Redesigning a minibinder against a family 2 glycosyltransferase

The starting design was an 86-residue minibinder set against a glycosyltransferase family 2 protein from Eubacteriales, or possibly one domain of it. All structures and binding effects described here were predicted by computation, and none was measured.

Target sequence: MKPLISVIVPIYKVEKYLAICVDSLLRQSYGNLEVILVDDGSPDECPAICDKYQNKDNRIKVIHKKNGGLSDARNVGLDIAQGEYVAFVDSDDFVDEDYIYKLYNALQQNRTSIAVCGSNMCDSG

Starting design: QDFLEELEKEGAYPMSLREILAYLRGIFSPDPKKREEGRKLIEIIVKQGALIPPREDGLDKNSPEYKELRKEAKEVLKEAIKKLDQ

In silico complex, binder last:
């Protein structure tokens, strides 16, 4: 059985990109995920978008918090993460379908505690 | 010194969890080289999609030693992440 991997997504003022980001995480070929959406008191549609995803997929966990900055949001996510492995994904990025699998495979093949793989920016030209 | 460059270029570098934590603690070192290395490492972790296990090779997941290392890893990561905004 593949281990649980927690993906922490800090969220602030990204209503245009958030759905693209979260959809890419739910489409991962590596399915044993806990996707932690940390709403950092976003003043736009992000809080409602998070709640919609939580109702749509049981791998989604949503935390709503008072604005404190993206580092604080990452740390709130880290506090509740239950996965054997942890990854961070910015809410204005999206990832290819094999992103988590590539990271996990790189750790196993290299007998290492750290692997890195690129992501894609939603608003980049 | 070049492990950060190798990690970014190759996508992995042979490091144990304890070694990763030692580099991250360098953020609080009086040595400016260690501070720079620690800062670059935490930037990679949070911005480039790094995957980090909370365990050391050879530890039983049910052991007290594993549980303590996992707690330590979370504490070190949290302190390093706080430094990103400073």

The binder's second strand lay between target Val86 and Ala115, hydrogen bonding to both backbones. Its first three helices covered target Phe88, Ile114 and Val116, and its fourth ran along the target helix bearing Ser71 to Asp79. Each step changed the binder and compared the result with the reference, the best design up to that point.

The first step was Arg70Lys, in the fourth helix, where the arginine hydrogen bonded to the backbone of target Gly83. Predicted affinity stayed about level, and the starting design remained the reference. The shorter lysine only grazed Gly83, which suggests that this bond contributed little.

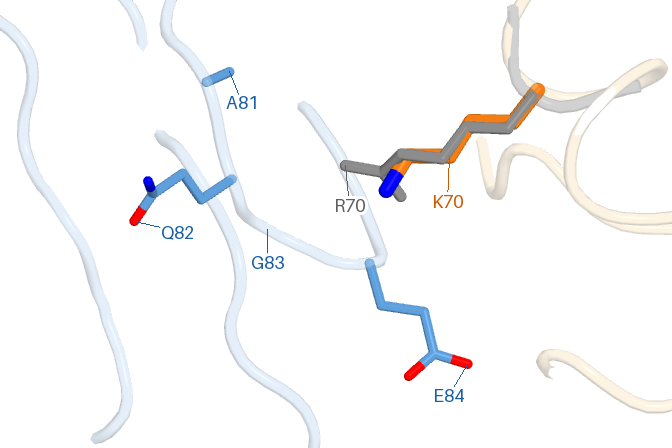
Arg70Lys near target Ala81, Gln82, Gly83 and Glu84, with the old side chain in gray, the new one in orange and target residues in blue. Only one of the repeated predictions is pictured each time, with dashes for its possible hydrogen bonds; the description keeps to bonds found in a majority of the models.

Ala12Tyr enlarged a residue of the first strand that rested against target Asn110. The variant ranked about the same and was set aside. Tyrosine met the same asparagine, so its ring apparently found no useful additional surface.

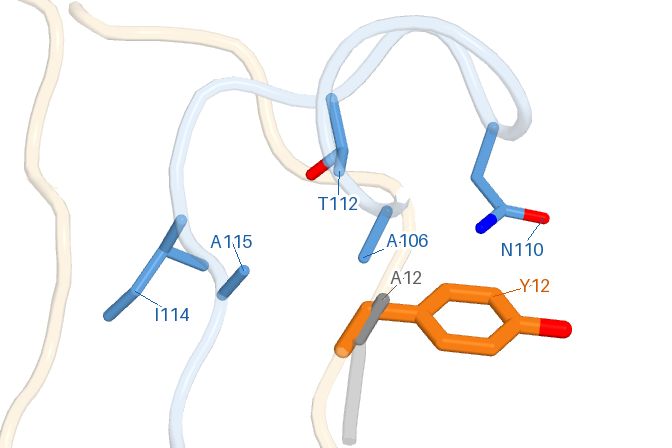
Ala12Tyr with target Ala106, Asn110, Thr112, Ile114 and Ala115.

Gly49Lys added a side chain to the loop before the second strand, where glycine had brushed target Phe88, Tyr99, Leu103, Ala115 and Cys117. The change was computed to be neutral and was not kept. Lysine formed a salt bridge with target Asp93 and lay against Val95 and Tyr99. The cost of desolvating and ordering a flexible, charged side chain may have offset these gains.

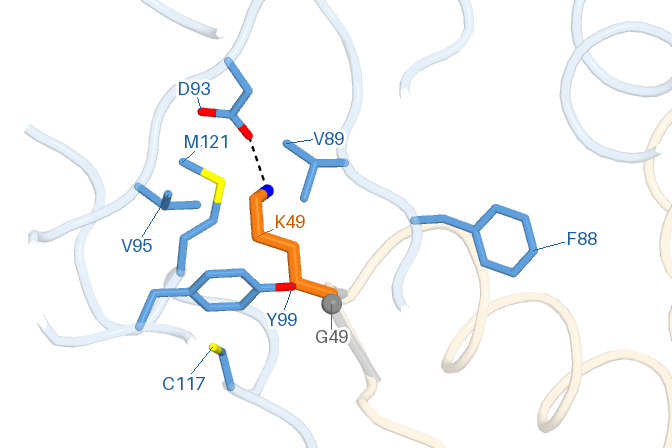
Gly49Lys among target Phe88, Asp93, Val95, Tyr99 and Cys117.

Ile81Val and Lys82Pro were made together in the fourth helix. The isoleucine had packed against target Ser71, Asn75 and Phe88, while the lysine scarcely reached Asn75. The modelled interface deteriorated, and both changes were discarded. Valine gained target Arg74 but lost Phe88, and proline, lacking an amide hydrogen, tends to disrupt helices. Either could have been responsible.

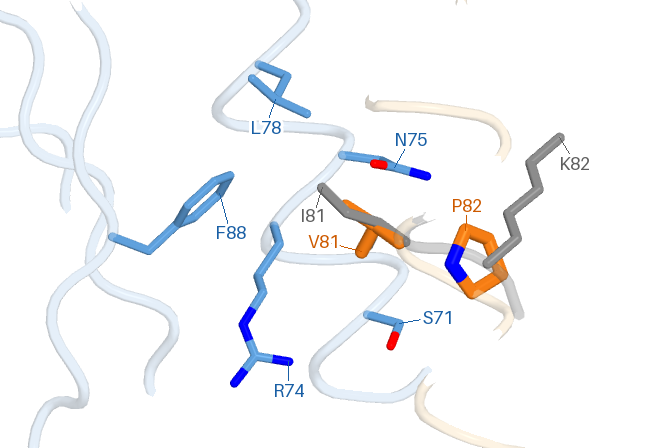
Ile81Val and Lys82Pro facing target Ser71, Arg74, Asn75, Leu78 and Phe88.

The next step combined Ile52Phe, Pro54Leu and Arg70Tyr. Binder Ile52 paired with the backbone of target Val86, Pro54 rested on target Glu84, and Arg70 bonded to target Gly83. Predicted affinity rose sharply, and this variant became the reference. Phenylalanine kept the strand pairing, and both it and leucine packed against Val86. Leucine also made a backbone hydrogen bond with Glu84, plausibly through the amide hydrogen that proline lacks, while tyrosine bonded to the backbones of target Ala81 and Gly83. Longer strand pairing and better burial of Val86 may explain the gain, though no single change could be credited.

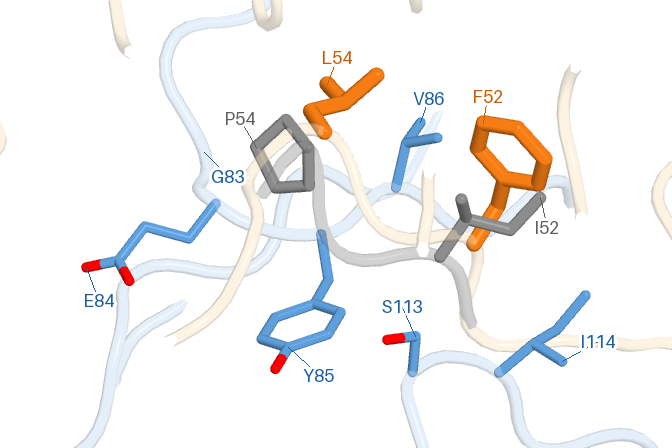
Ile52Phe and Pro54Leu beside target Glu84, Tyr85, Val86 and Ile114.

Pro53Tyr altered the second strand where proline nestled against target Tyr85, Ser113 and Ile114. It ranked worse and was dropped. Tyrosine gained target Glu84 and a backbone bond with Ser113, but gave up Ile114. The compact proline probably fitted this space better.

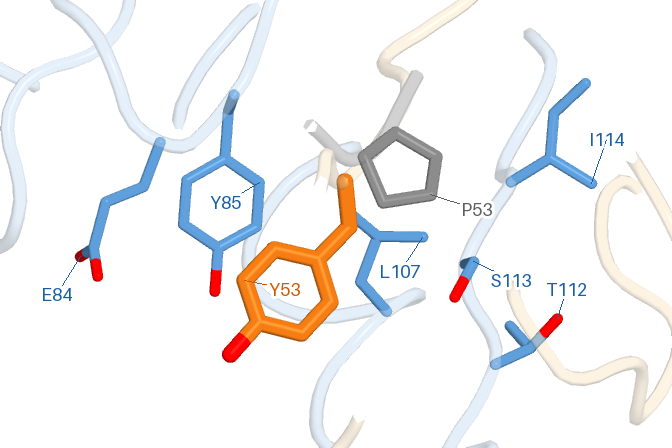
Pro53Tyr with target Glu84, Tyr85, Ser113 and Ile114.

Ser16Pro replaced a loop serine that made only glancing contact with target Ser113. The modelled interface improved, and the change was carried forward. Proline itself had no persistent target contact, but binder Leu7 now reached target Ile114, and binder Ala12 settled against target Ala106 and Ala115. A stiffer loop may have positioned these residues better.

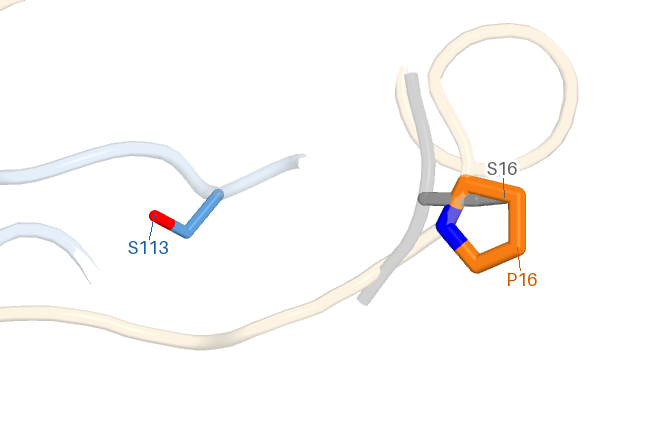
Ser16Pro near target Ser113.

Glu8Leu and Ala12Ser came as a pair. The glutamate, in the first helix, lightly touched target Val116 and Gly118, and the alanine sat against target Ala106 and Ala115. Predicted affinity hardly moved, and neither was retained. Leucine remained peripheral, while serine kept alanine's contacts and hydrogen bonded to target Asn110 and Thr112. Such bonds may merely have replaced bonds to water.

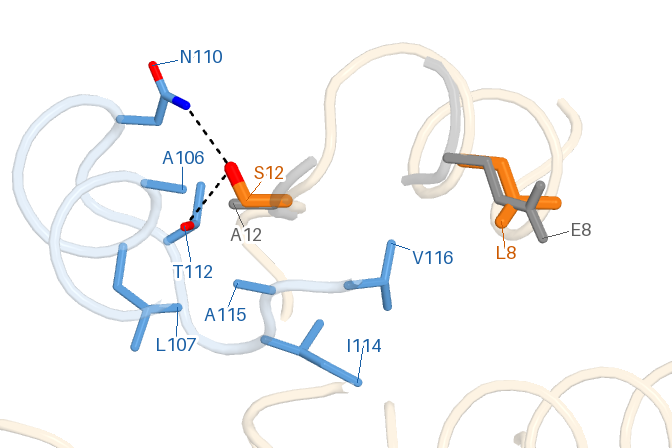
Glu8Leu and Ala12Ser with target Ala106, Asn110, Thr112, Ala115 and Val116.

Leu7Lys put a charge in the first helix, where leucine covered target Ile114 and Val116. This was computed to be unfavorable, so leucine stayed. Lysine made no lasting contact with the target, presumably because its charged tip preferred water to this hydrophobic patch.

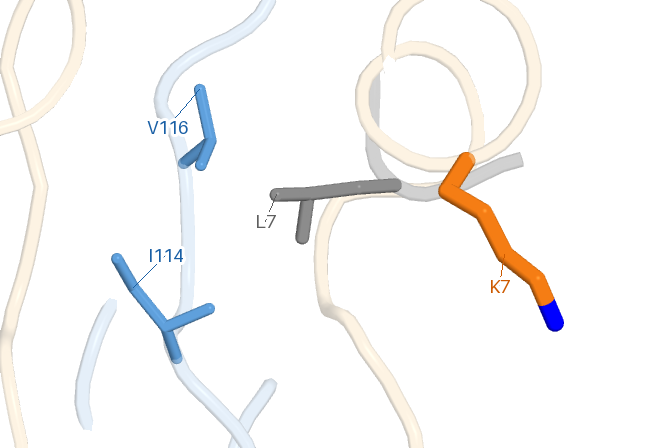
Leu7Lys opposite target Ile114 and Val116.

Gln48Glu was then paired with Lys74Ile. The glutamine, in the third helix, hydrogen bonded to the backbone of target Cys117, and the lysine, in the fourth, to the backbones of target Leu78, Asp79 and Ala81. The modelled interface neither improved nor deteriorated appreciably, and the reference stood. Glutamate barely reached Cys117, and isoleucine kept only the packing against Leu78. The lost bonds seemed dispensable, although opposing effects of the two changes could not be excluded.

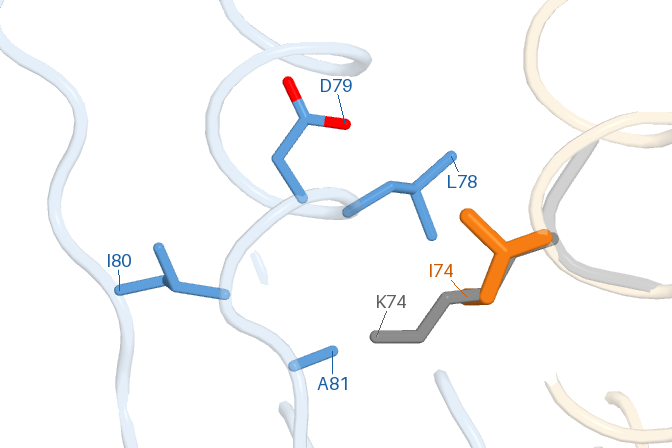
Lys74Ile beside target Leu78, Asp79, Ile80 and Ala81.

Arg55Leu changed a loop residue that lay against target Glu84 and Tyr85 and formed a salt bridge with the glutamate. The ranking was essentially unchanged, and arginine was kept. Leucine retained the packing and extended it to target Arg111 and Thr112, perhaps compensating for the lost ion pair.

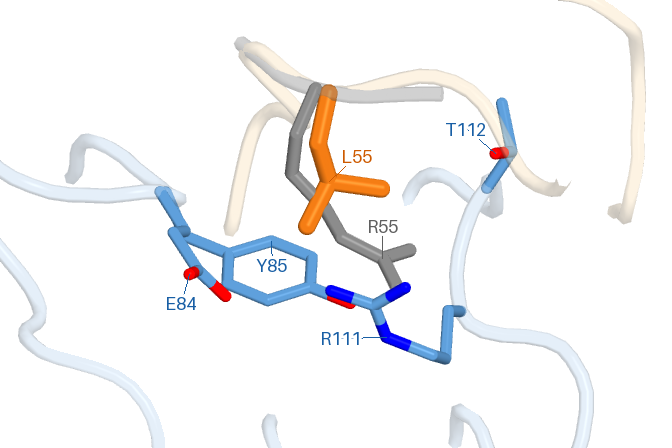
Arg55Leu with target Glu84, Tyr85, Arg111 and Thr112.

Leu51Trp enlarged the second-strand residue that sat among target Ile5, Tyr85, Leu103 and Tyr104. Predicted affinity fell steeply, and the change was rejected. Tryptophan kept the backbone bond with target Ala115 and reached Ala87, Ile100 and Leu107, but lost Tyr85 and Tyr104. Binder Gln48 and Gly49 also lost their bonds to target Cys117. The indole was probably too large for the pocket and displaced the adjoining segment.

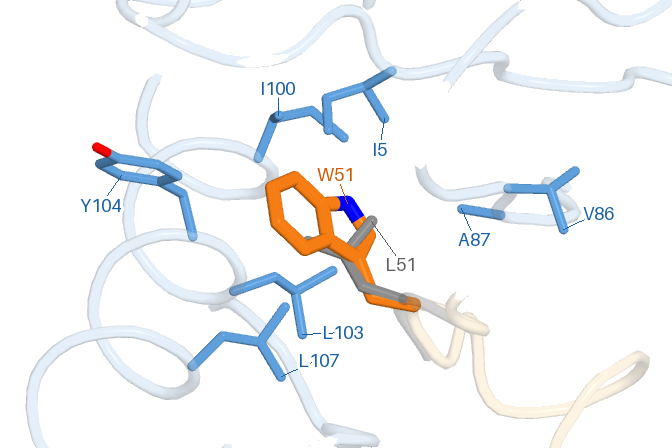
Leu51Trp among target Ile5, Ala87, Ile100, Leu103, Tyr104 and Leu107.

Phe52Trp enlarged the neighboring residue, which packed against target Val86 and Ile114 and paired with the Val86 backbone. The variant ranked far worse and was discarded. Tryptophan preserved all these contacts, so they did not explain the result. Binder Leu51 lost target Tyr85 and binder Ala12 lost target Ala115, hinting that the larger ring disturbed the surrounding fit.

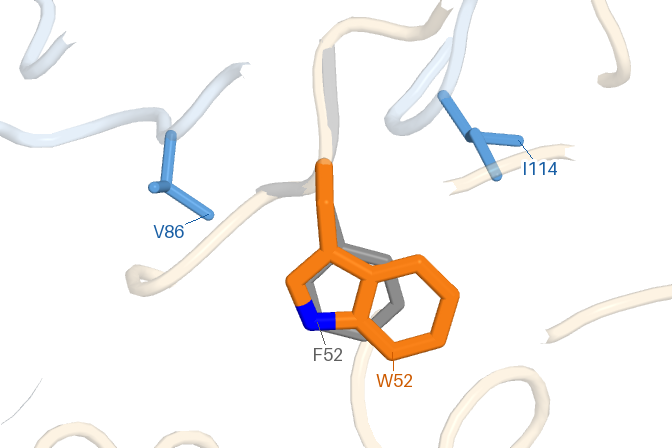
Phe52Trp with target Val86 and Ile114.

Val46Asp introduced an acid into the third helix, where valine lay against target Arg74 and Phe88. The modelled interface deteriorated, and valine was retained. Aspartate formed a salt bridge with Arg74 but lost the packing on Phe88. The ion pair apparently did not repay the loss of nonpolar contact.

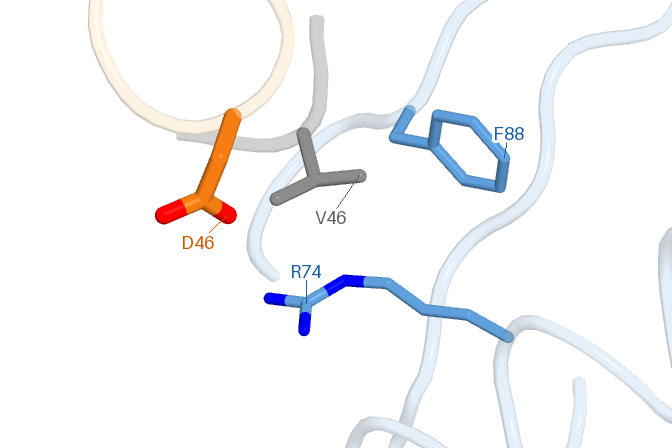
Val46Asp facing target Arg74 and Phe88.

Lys61Met removed the charge from a loop residue that formed a salt bridge with target Glu84. With predicted affinity about the same, the reference was unchanged. Methionine packed against the glutamate instead. As at binder position 55, an individual salt bridge to Glu84 appeared replaceable.

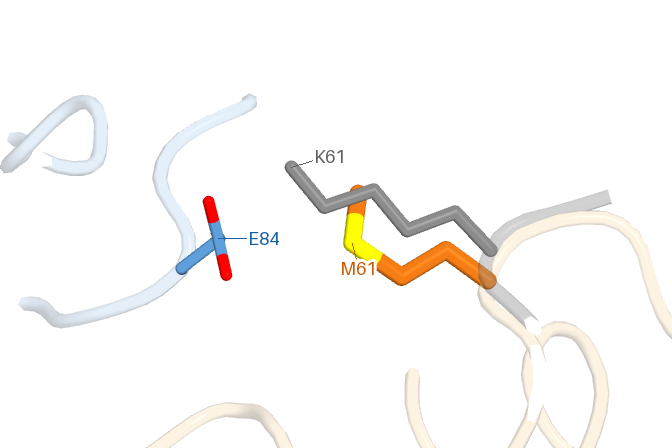
Lys61Met beside target Glu84.

Met15Ala was made together with Lys40Arg. The loop methionine shared a backbone hydrogen bond with target Thr112, while the lysine, in the third helix, had no regular target contact. The pair was computed to be favorable and gave a new reference. Alanine kept the bond, and arginine stayed clear of the target. Binder Ile20 regained target Ser113, and binder Asp57 met target Asn110. The benefit was probably indirect and could not be assigned to either change.

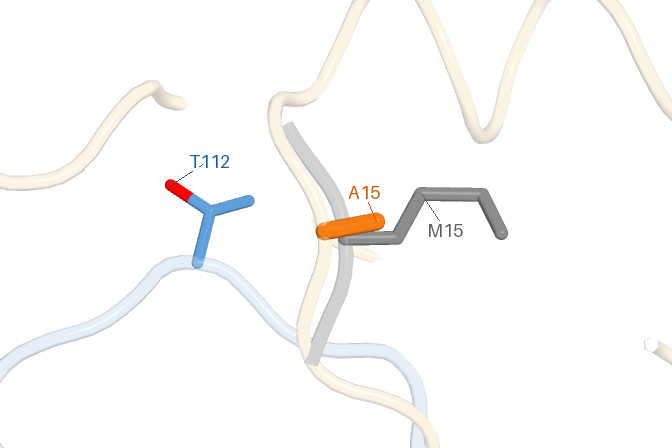
Met15Ala beside target Thr112.

This variant was the best overall, carrying Met15Ala, Ser16Pro, Lys40Arg, Ile52Phe, Pro54Leu and Arg70Tyr. It ranked far better than the starting design, and its interface was predicted with confidence.

Final design: QDFLEELEKEGAYPAPLREILAYLRGIFSPDPKKREEGRRLIEIIVKQGALFPLREDGLDKNSPEYKELYKEAKEVLKEAIKKLDQ

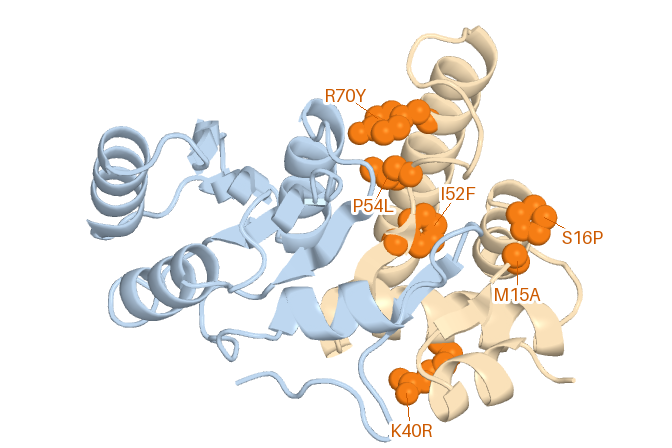
The final complex, with the target in pale blue, the binder in pale orange and side chains that differ from the start as orange spheres.

The predictions favored a binder whose central strand paired with the target backbone at Glu84, Val86 and Ala115 and carried closely fitted nonpolar side chains. In the binder, that meant leucine at 51 for the pocket by target Leu103, phenylalanine at 52 and leucine at 54 over target Val86, and proline at 53. Around this core they favored hydrophobic Leu7 over target Ile114 and Val116, Val46 and probably Ile81 against target Phe88, and proline in the loop at 16. Tyr70, Ala15 and Arg40 were supported only in combination with other changes.

The predictions disfavored tryptophan at binder positions 51 and 52, tyrosine at 53, and charges in place of the nonpolar residues at 7 and 46. Adding or removing peripheral salt bridges and hydrogen bonds made little computed difference, whereas the fit of the nonpolar core appeared to matter most.